# Minibinder design against a bacterial DUF2147 domain-containing protein

Target, a bacterial DUF2147 domain-containing protein: MFRTLLFLQLVALAVFAGDENVKGRWETFDDETGKAKSIIRLYVEKGELKGAVDSLLPWPGKSPDRVCEECSDERKGKPIRGMTVLWGMKSHGSSWEDGRILDPGNGKIYRCKLTISQDGKTLTVRGFIGFSLLGRSQQWKRVE

Starting binder: DDDDDDGSESAAERNEALEQIQRALVIILKPVLKQARDDGDDELARIAKNLIDIIKAALRIKLI

Modelled complex:
Amino acid sequence: MFRTLLFLQLVALAVFAGDENVKGRWETFDDETGKAKSIIRLYVEKGELKGAVDSLLPWPGKSPDRVCEECSDERKGKPIRGMTVLWGMKSHGSSWEDGRILDPGNGKIYRCKLTISQDGKTLTVRGFIGFSLLGRSQQWKRVE
Amino acid sequence: DDDDDDGSESAAERNEALEQIQRALVIILKPVLKQARDDGDDELARIAKNLIDIIKAALRIKLI
Repeated sequence: MFRTLLFLQLVALAVFAGDENVKGRWETFDDETGKAKSIIRLYVEKGELKGAVDSLLPWPGKSPDRVCEECSDERKGKPIRGMTVLWGMKSHGSSWEDGRILDPGNGKIYRCKLTISQDGKTLTVRGFIGFSLLGRSQQWKRVE
Repeated sequence: DDDDDDGSESAAERNEALEQIQRALVIILKPVLKQARDDGDDELARIAKNLIDIIKAALRIKLI
């Protein structure tokens, strides 16, 4: 009985550690140049993983104060800095699934899946259309 | 040593394979679309074009 209760507590802590592993600030990168583009803050609210743009890093010809001109909802014309761009994610072991991600550069919303690396420093973010096969992934790096 | 990144590397390898599959599907579908148009098979042409367009849109996803 005592060893069973300790094991169940360790399993519960591992599950919480999984949630905490995705929280924090993540640096995103341009696929072509490899240059850092933005910092995204991930947080959990009511069992959903959400993400907001913490900052937009310097980019030639792009204002850090730029707005989502192509958004089709209430985000149209709003500053991208501070905007919720990832939402609706549900925890699924070491991954988060069933979410949505907004590309504020073109206003398109994709389905989203996240998988964190074993060392907790890399987040594979997959945006897709319908099935996860039809999509692309990026790797975000933990800031700190 | 914090450069051990097995889960991320496996996911990156899977992502690359999925992109290669998507590109191969476009290559396969282009002649299907051409033949359907040449044959006047409007339904097959529409299906093939829609699939090509969706796959190309998926390959252009850039995220944040």

All structures and effects on binding described here are computed predictions, not measurements.

1. Against the starting design, D5F, G7A and A58G together likely tie on binding. Binder Phe5 removes a like-charge pairing with target Asp119 but only grazes the target, as does Ala7. In the binder's third helix, Gly58 gives up alanine's packing against target Leu134. Small gains and losses may cancel, and the starting design is kept.

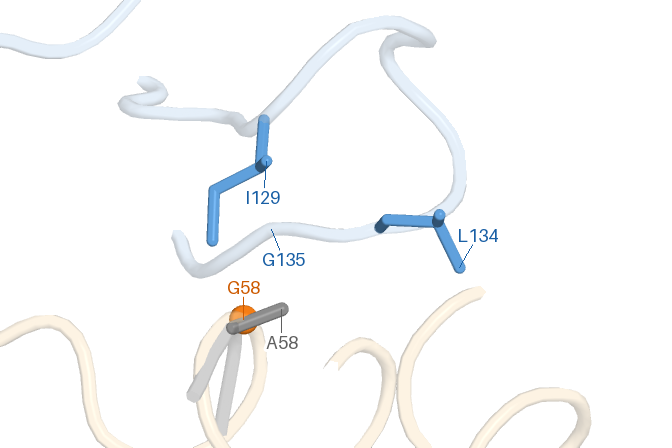
A58G near Ile129, Leu134 and Gly135, with the old side chain in gray, the new in orange and target residues in blue. These views use one predicted model apiece and draw its polar contacts as dashes; the text counts only contacts that most of the models share.

2. The variant with Q22K, R60H and I64E is predicted to bind far more loosely than the starting design and is dropped. Binder Gln22 had hydrogen-bonded to the backbone of target Leu133 and Gly135, and the terminal Ile64 had rested against target Ile40, Pro104 and Trp140. Binder Arg60 made little contact. The variant cannot be placed reliably. Lost hydrogen bonds or a charge on a nonpolar patch could each be responsible.

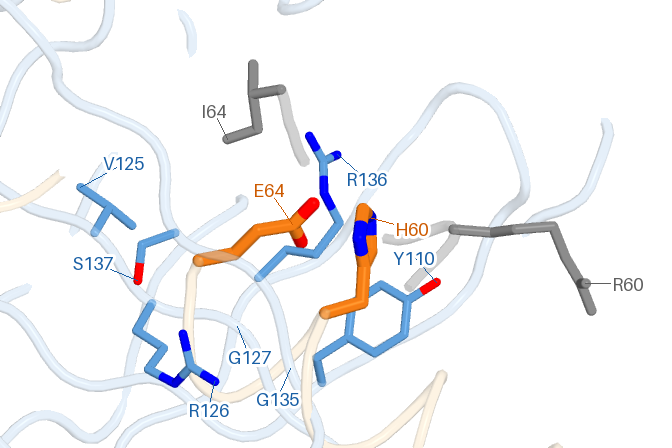
I64E and R60H laid onto the earlier pose, with target residues including Tyr110, Arg126 and Arg136.

3. Put simply, I61D is expected to make the binder stick much less tightly. In the binder's C-terminal loop, Ile61 lies against target Tyr110, Phe128, Ile129 and Arg136. With aspartate, no dependable binding arrangement emerges. A short, charged side chain probably cannot replace isoleucine on this largely hydrophobic surface, so Ile61 stays.

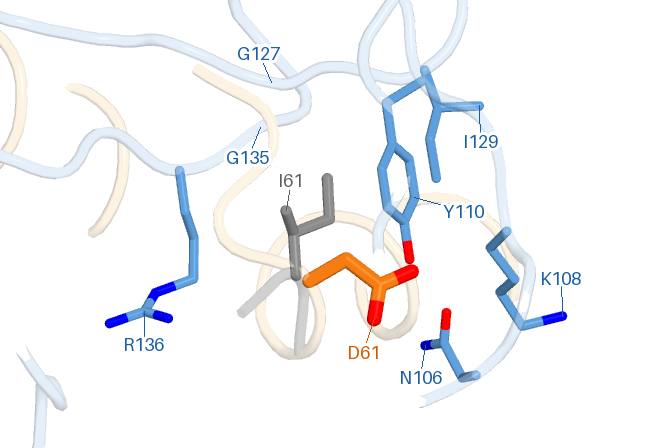
I61D laid onto the earlier pose, near target Tyr110, Ile129 and Arg136.

4. Against the starting design, N15E likely wins on binding. In the binder's second helix, Asn15 touched target Ser137 and hydrogen-bonded to its backbone. Glu15 keeps those contacts and adds a salt bridge to target Arg126, a hydrogen bond to the Ser137 side chain and packing against Arg136, although binder Ile61 stops packing on that arginine. Glutamate's extra reach and negative charge appear to suit this basic patch. N15E is carried forward.

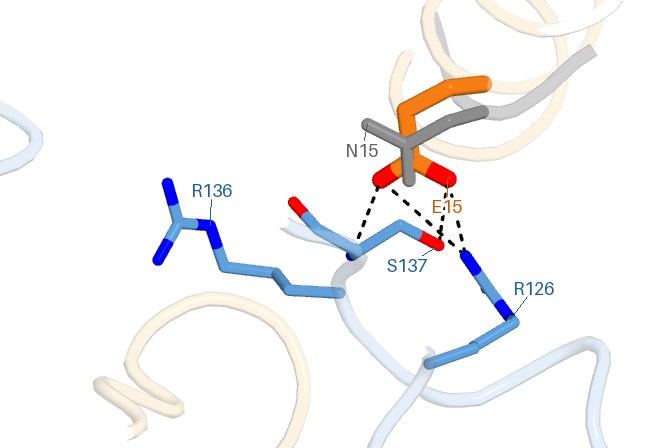
N15E with target Arg126, Arg136 and Ser137.

5. Combining S8T, A11D and I64Q gives a far looser predicted binder than the best design so far, and none is kept. Binder Ser8 and Ala11 only brushed the target, whereas Ile64 sat among target Ile40, Val53, Val85, Pro104 and Trp140. Polar glutamine at that site is a plausible cause, but the variant's position is uncertain and the other mutations may contribute.

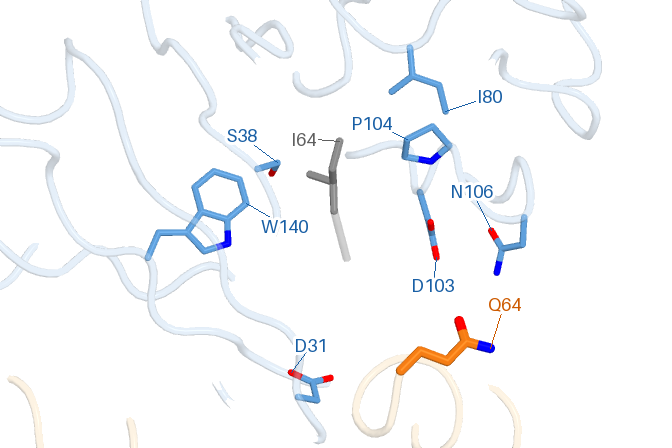
I64Q laid onto the earlier pose, near target Ser38, Pro104 and Trp140.

6. Together, E15H, L59K and I61E are predicted to make the binder stick much less tightly, and they are discarded. The variant has no well-defined placement. It removes the glutamate that paired with target Arg126 and again puts an acid where binder Ile61 met aromatic residues. Binder Leu59 had only skimmed target Arg136. The result echoes I61D, though it does not isolate position 61.

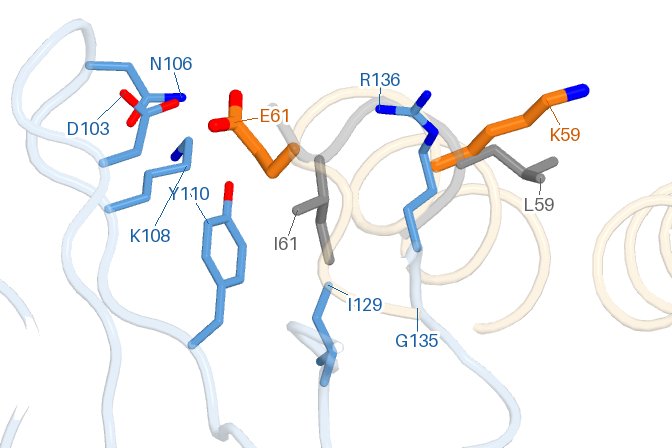
I61E and L59K laid onto the earlier pose, near target Tyr110, Ile129 and Arg136.

7. Against the best design so far, I54M, I55T and L63M likely win on binding. Both third-helix isoleucines had made only glancing contact. Now Met54 presses against target Ile129 and Leu134, and Thr55 against Leu134. Binder Met63 keeps leucine's contacts with target Ile101, Val125 and Gln138 and adds Ser137, while binder Ile61 regains its packing on target Arg136. A closer fit probably explains the gain, but no single mutation can be credited. All three are carried forward.

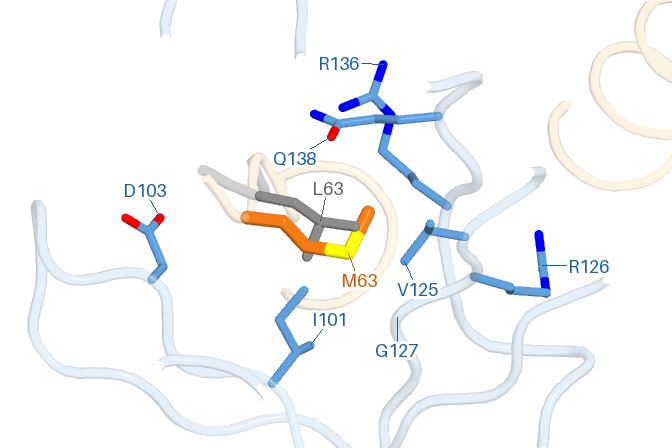
L63M with target residues including Ile101, Val125 and Gln138.

8. The V26I variant is modelled to bind about as tightly as the best design so far. Neither side chain at this second-helix position makes lasting contact with the target, so the extra carbon presumably has nothing to engage. Val26 is retained.

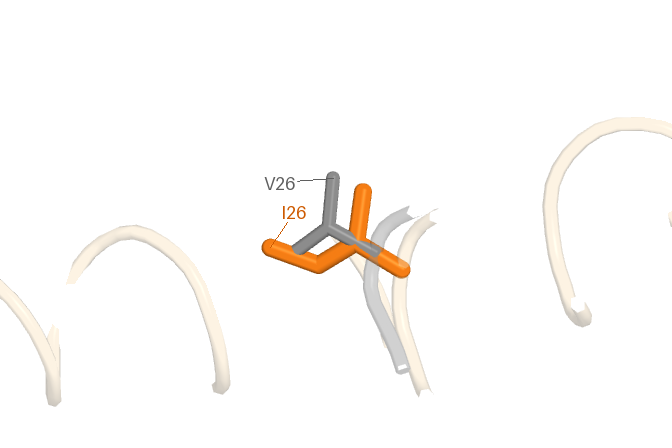
V26I, with no target residue close enough to draw.

9. S10D is expected to leave the binder sticking much as before. Position 10, also in the second helix, has no steady target partner as serine or aspartate. Packing between binder Ile21 and target Leu133 is lost at no evident cost. The mutation is not adopted.

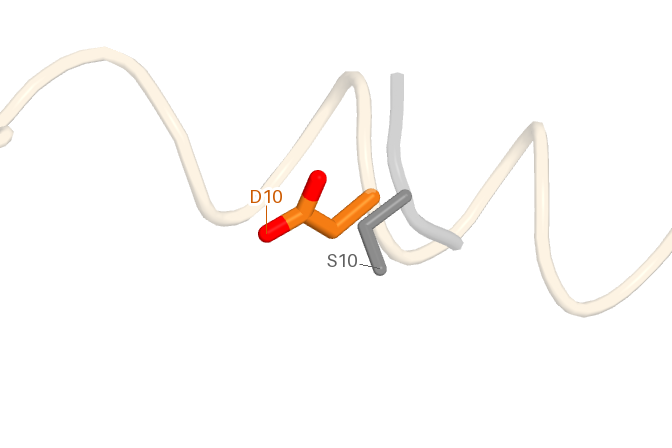
S10D, with no target residue near enough to show.

10. Against the best design so far, I64M likely ties on binding. Methionine preserves the contacts with target Ile40, Pro104 and Trp140 and adds packing against Thr28 and Val85, but the backbone hydrogen bond to Thr28 disappears. The site seems to accept another large nonpolar side chain without rewarding it. Ile64 stays.

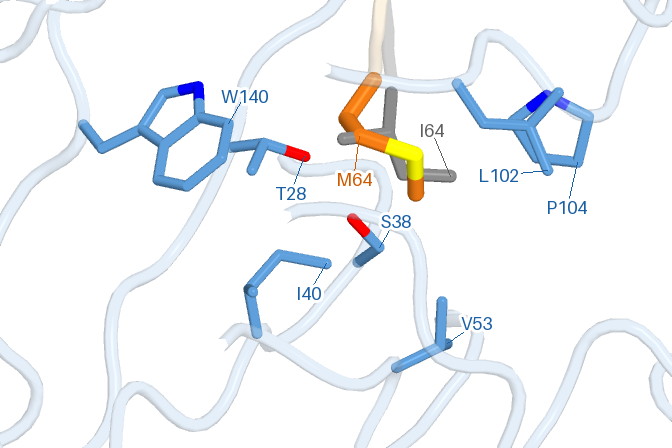
I64M with target residues including Thr28, Ile40, Pro104 and Trp140.

11. With A58D, the result is a far looser predicted binder than the best design so far. Binder Ala58 lies against target Leu134, and the aspartate variant finds no convincing fit. Glycine was tolerated here in variant 1, so added bulk or charge is a likelier cause than the loss of alanine's contact. Ala58 is kept.

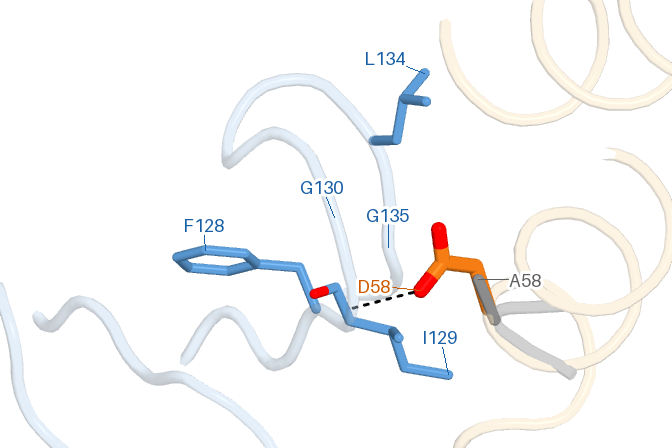
A58D with target residues including Phe128, Ile129 and Leu134.

12. E15K, A57G and I64V are computed to make the binder stick less tightly, and they are dropped. Binder Lys15 trades the salt bridge with target Arg126 for one with Asp31 and brings positive charge close to target Arg136. Binder Val64 keeps target Ile40 but touches Val85 and Ile101 in place of Pro104 and Trp140. Position 57 only grazes the target either way. Charge repulsion and the smaller terminal side chain may both contribute.

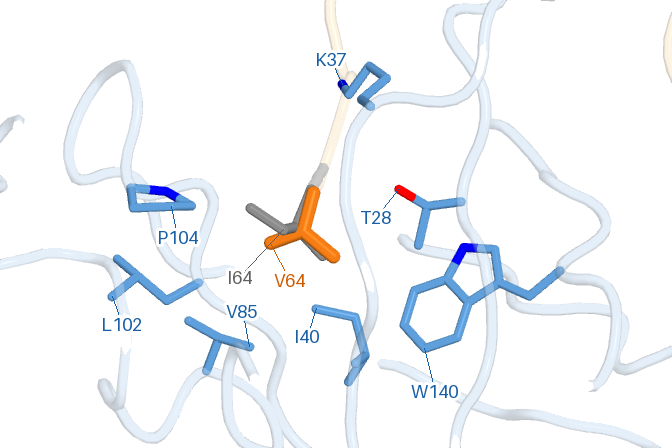
I64V with target residues including Ile40, Val85, Pro104 and Trp140.

13. Against the best design so far, E19V likely wins on binding. Binder Glu19, in the second helix, paired with target Arg136 in the starting design but by now has no steady contact. Val19 packs against that arginine, which also gains a salt bridge to binder Glu15 while losing its hydrogen bond to the backbone of binder Ile61. Binder Ala11 now meets target Gln139. Valine may help position the arginine toward Glu15. E19V is carried forward.

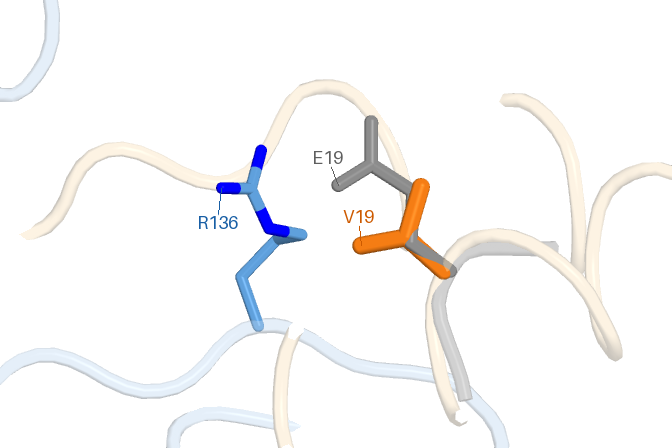
E19V with target Arg136.

14. The M63N variant is a looser predicted binder than the best design so far. Binder Asn63 leaves target Ile101 and Val125 and instead forms hydrogen bonds with target Phe29, Asp31, Lys37 and Trp140. Neighbouring Ile64 shifts its backbone hydrogen bond from target Thr28 to Ser38. The new polar contacts apparently fail to repay the lost hydrophobic packing, so Met63 remains.

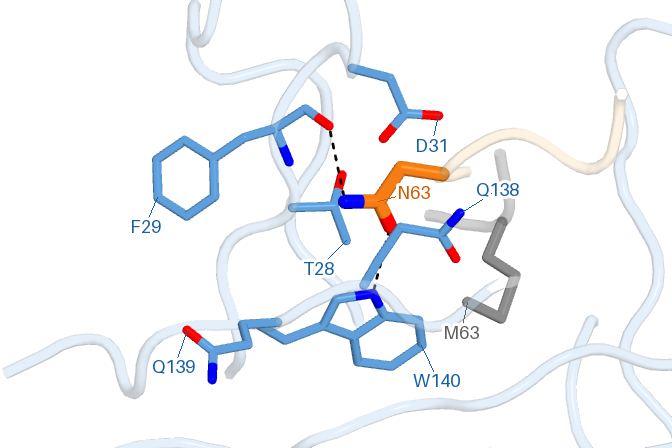
M63N with the old binder laid onto the new pose, near target Phe29, Asp31, Gln138 and Trp140.

15. Put simply, R60K is predicted to make the binder stick about as before. The swap preserves the positive charge at a third-helix position where neither residue consistently reaches the target. Arg60 is retained.

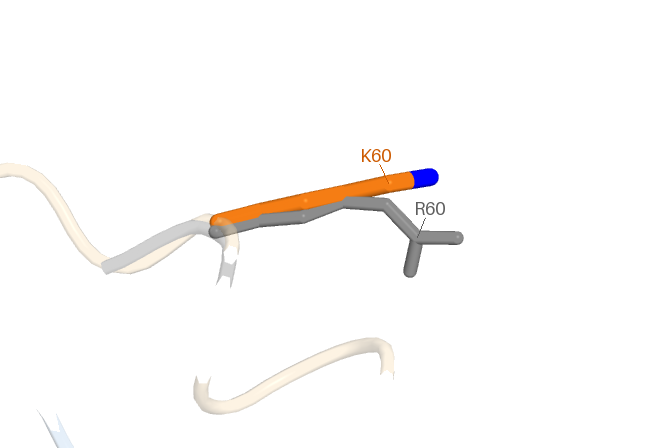
R60K, with no target residue close enough to draw.

16. Against the best design so far, D1E, D5E and I21V likely tie on binding. Binder position 1 stays out of contact, Glu5 loses aspartate's contact with target Ser117, and position 21 only brushes target Leu133 in either form. These conservative changes at the margins seem to matter little, and none is kept.

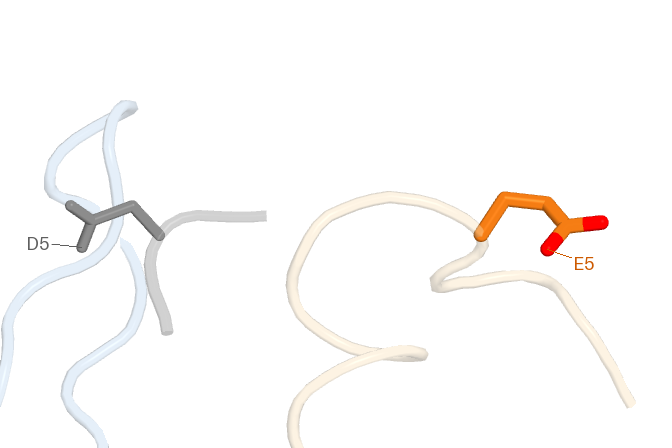
D5E with the old binder laid onto the new pose and no target residue near enough to show.

The best design overall is variant 13, which carries N15E, E19V, I54M, I55T and L63M and is predicted to bind far better than the starting design.

Final sequence: DDDDDDGSESAAEREEALVQIQRALVIILKPVLKQARDDGDDELARIAKNLIDMTKAALRIKMI

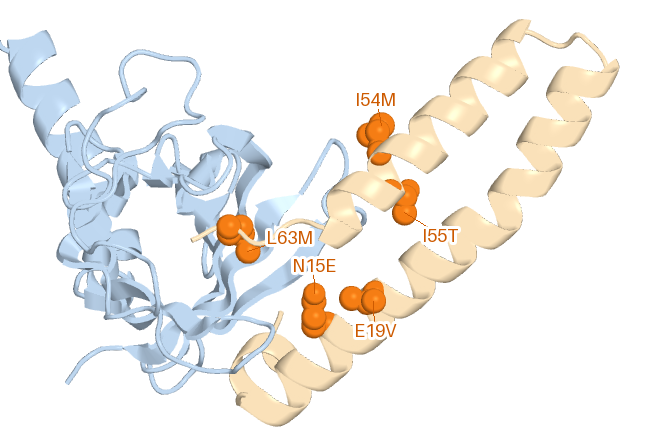
The final complex, with the target in pale blue, the binder in pale orange and side chains that differ from the start as orange spheres.

The predictions favor a binder with a hydrophobic C-terminal loop: isoleucine at 61 against target Tyr110, Phe128 and Ile129, a methionine-like residue at 63 against target Ile101 and Val125, and isoleucine or methionine at 64 against target Ile40, Pro104 and Trp140. The third helix covers the target loop around Leu134, with a small, uncharged residue at 58 alongside Met54 and Thr55, whose benefit is seen only jointly with Met63.

On the second helix, they favor glutamate at 15 to pair with target Arg126 and Arg136, and valine at 19 to pack against Arg136. Binder Gln22 hydrogen-bonds to the target backbone, though it is never varied alone. The changes to avoid are aspartate at 58 or 61 and asparagine at 63, and, less certainly, lysine or histidine at 15 and polar residues at 64. Mutations at positions with little target contact, such as 10, 26 and 60, bring no predicted gain.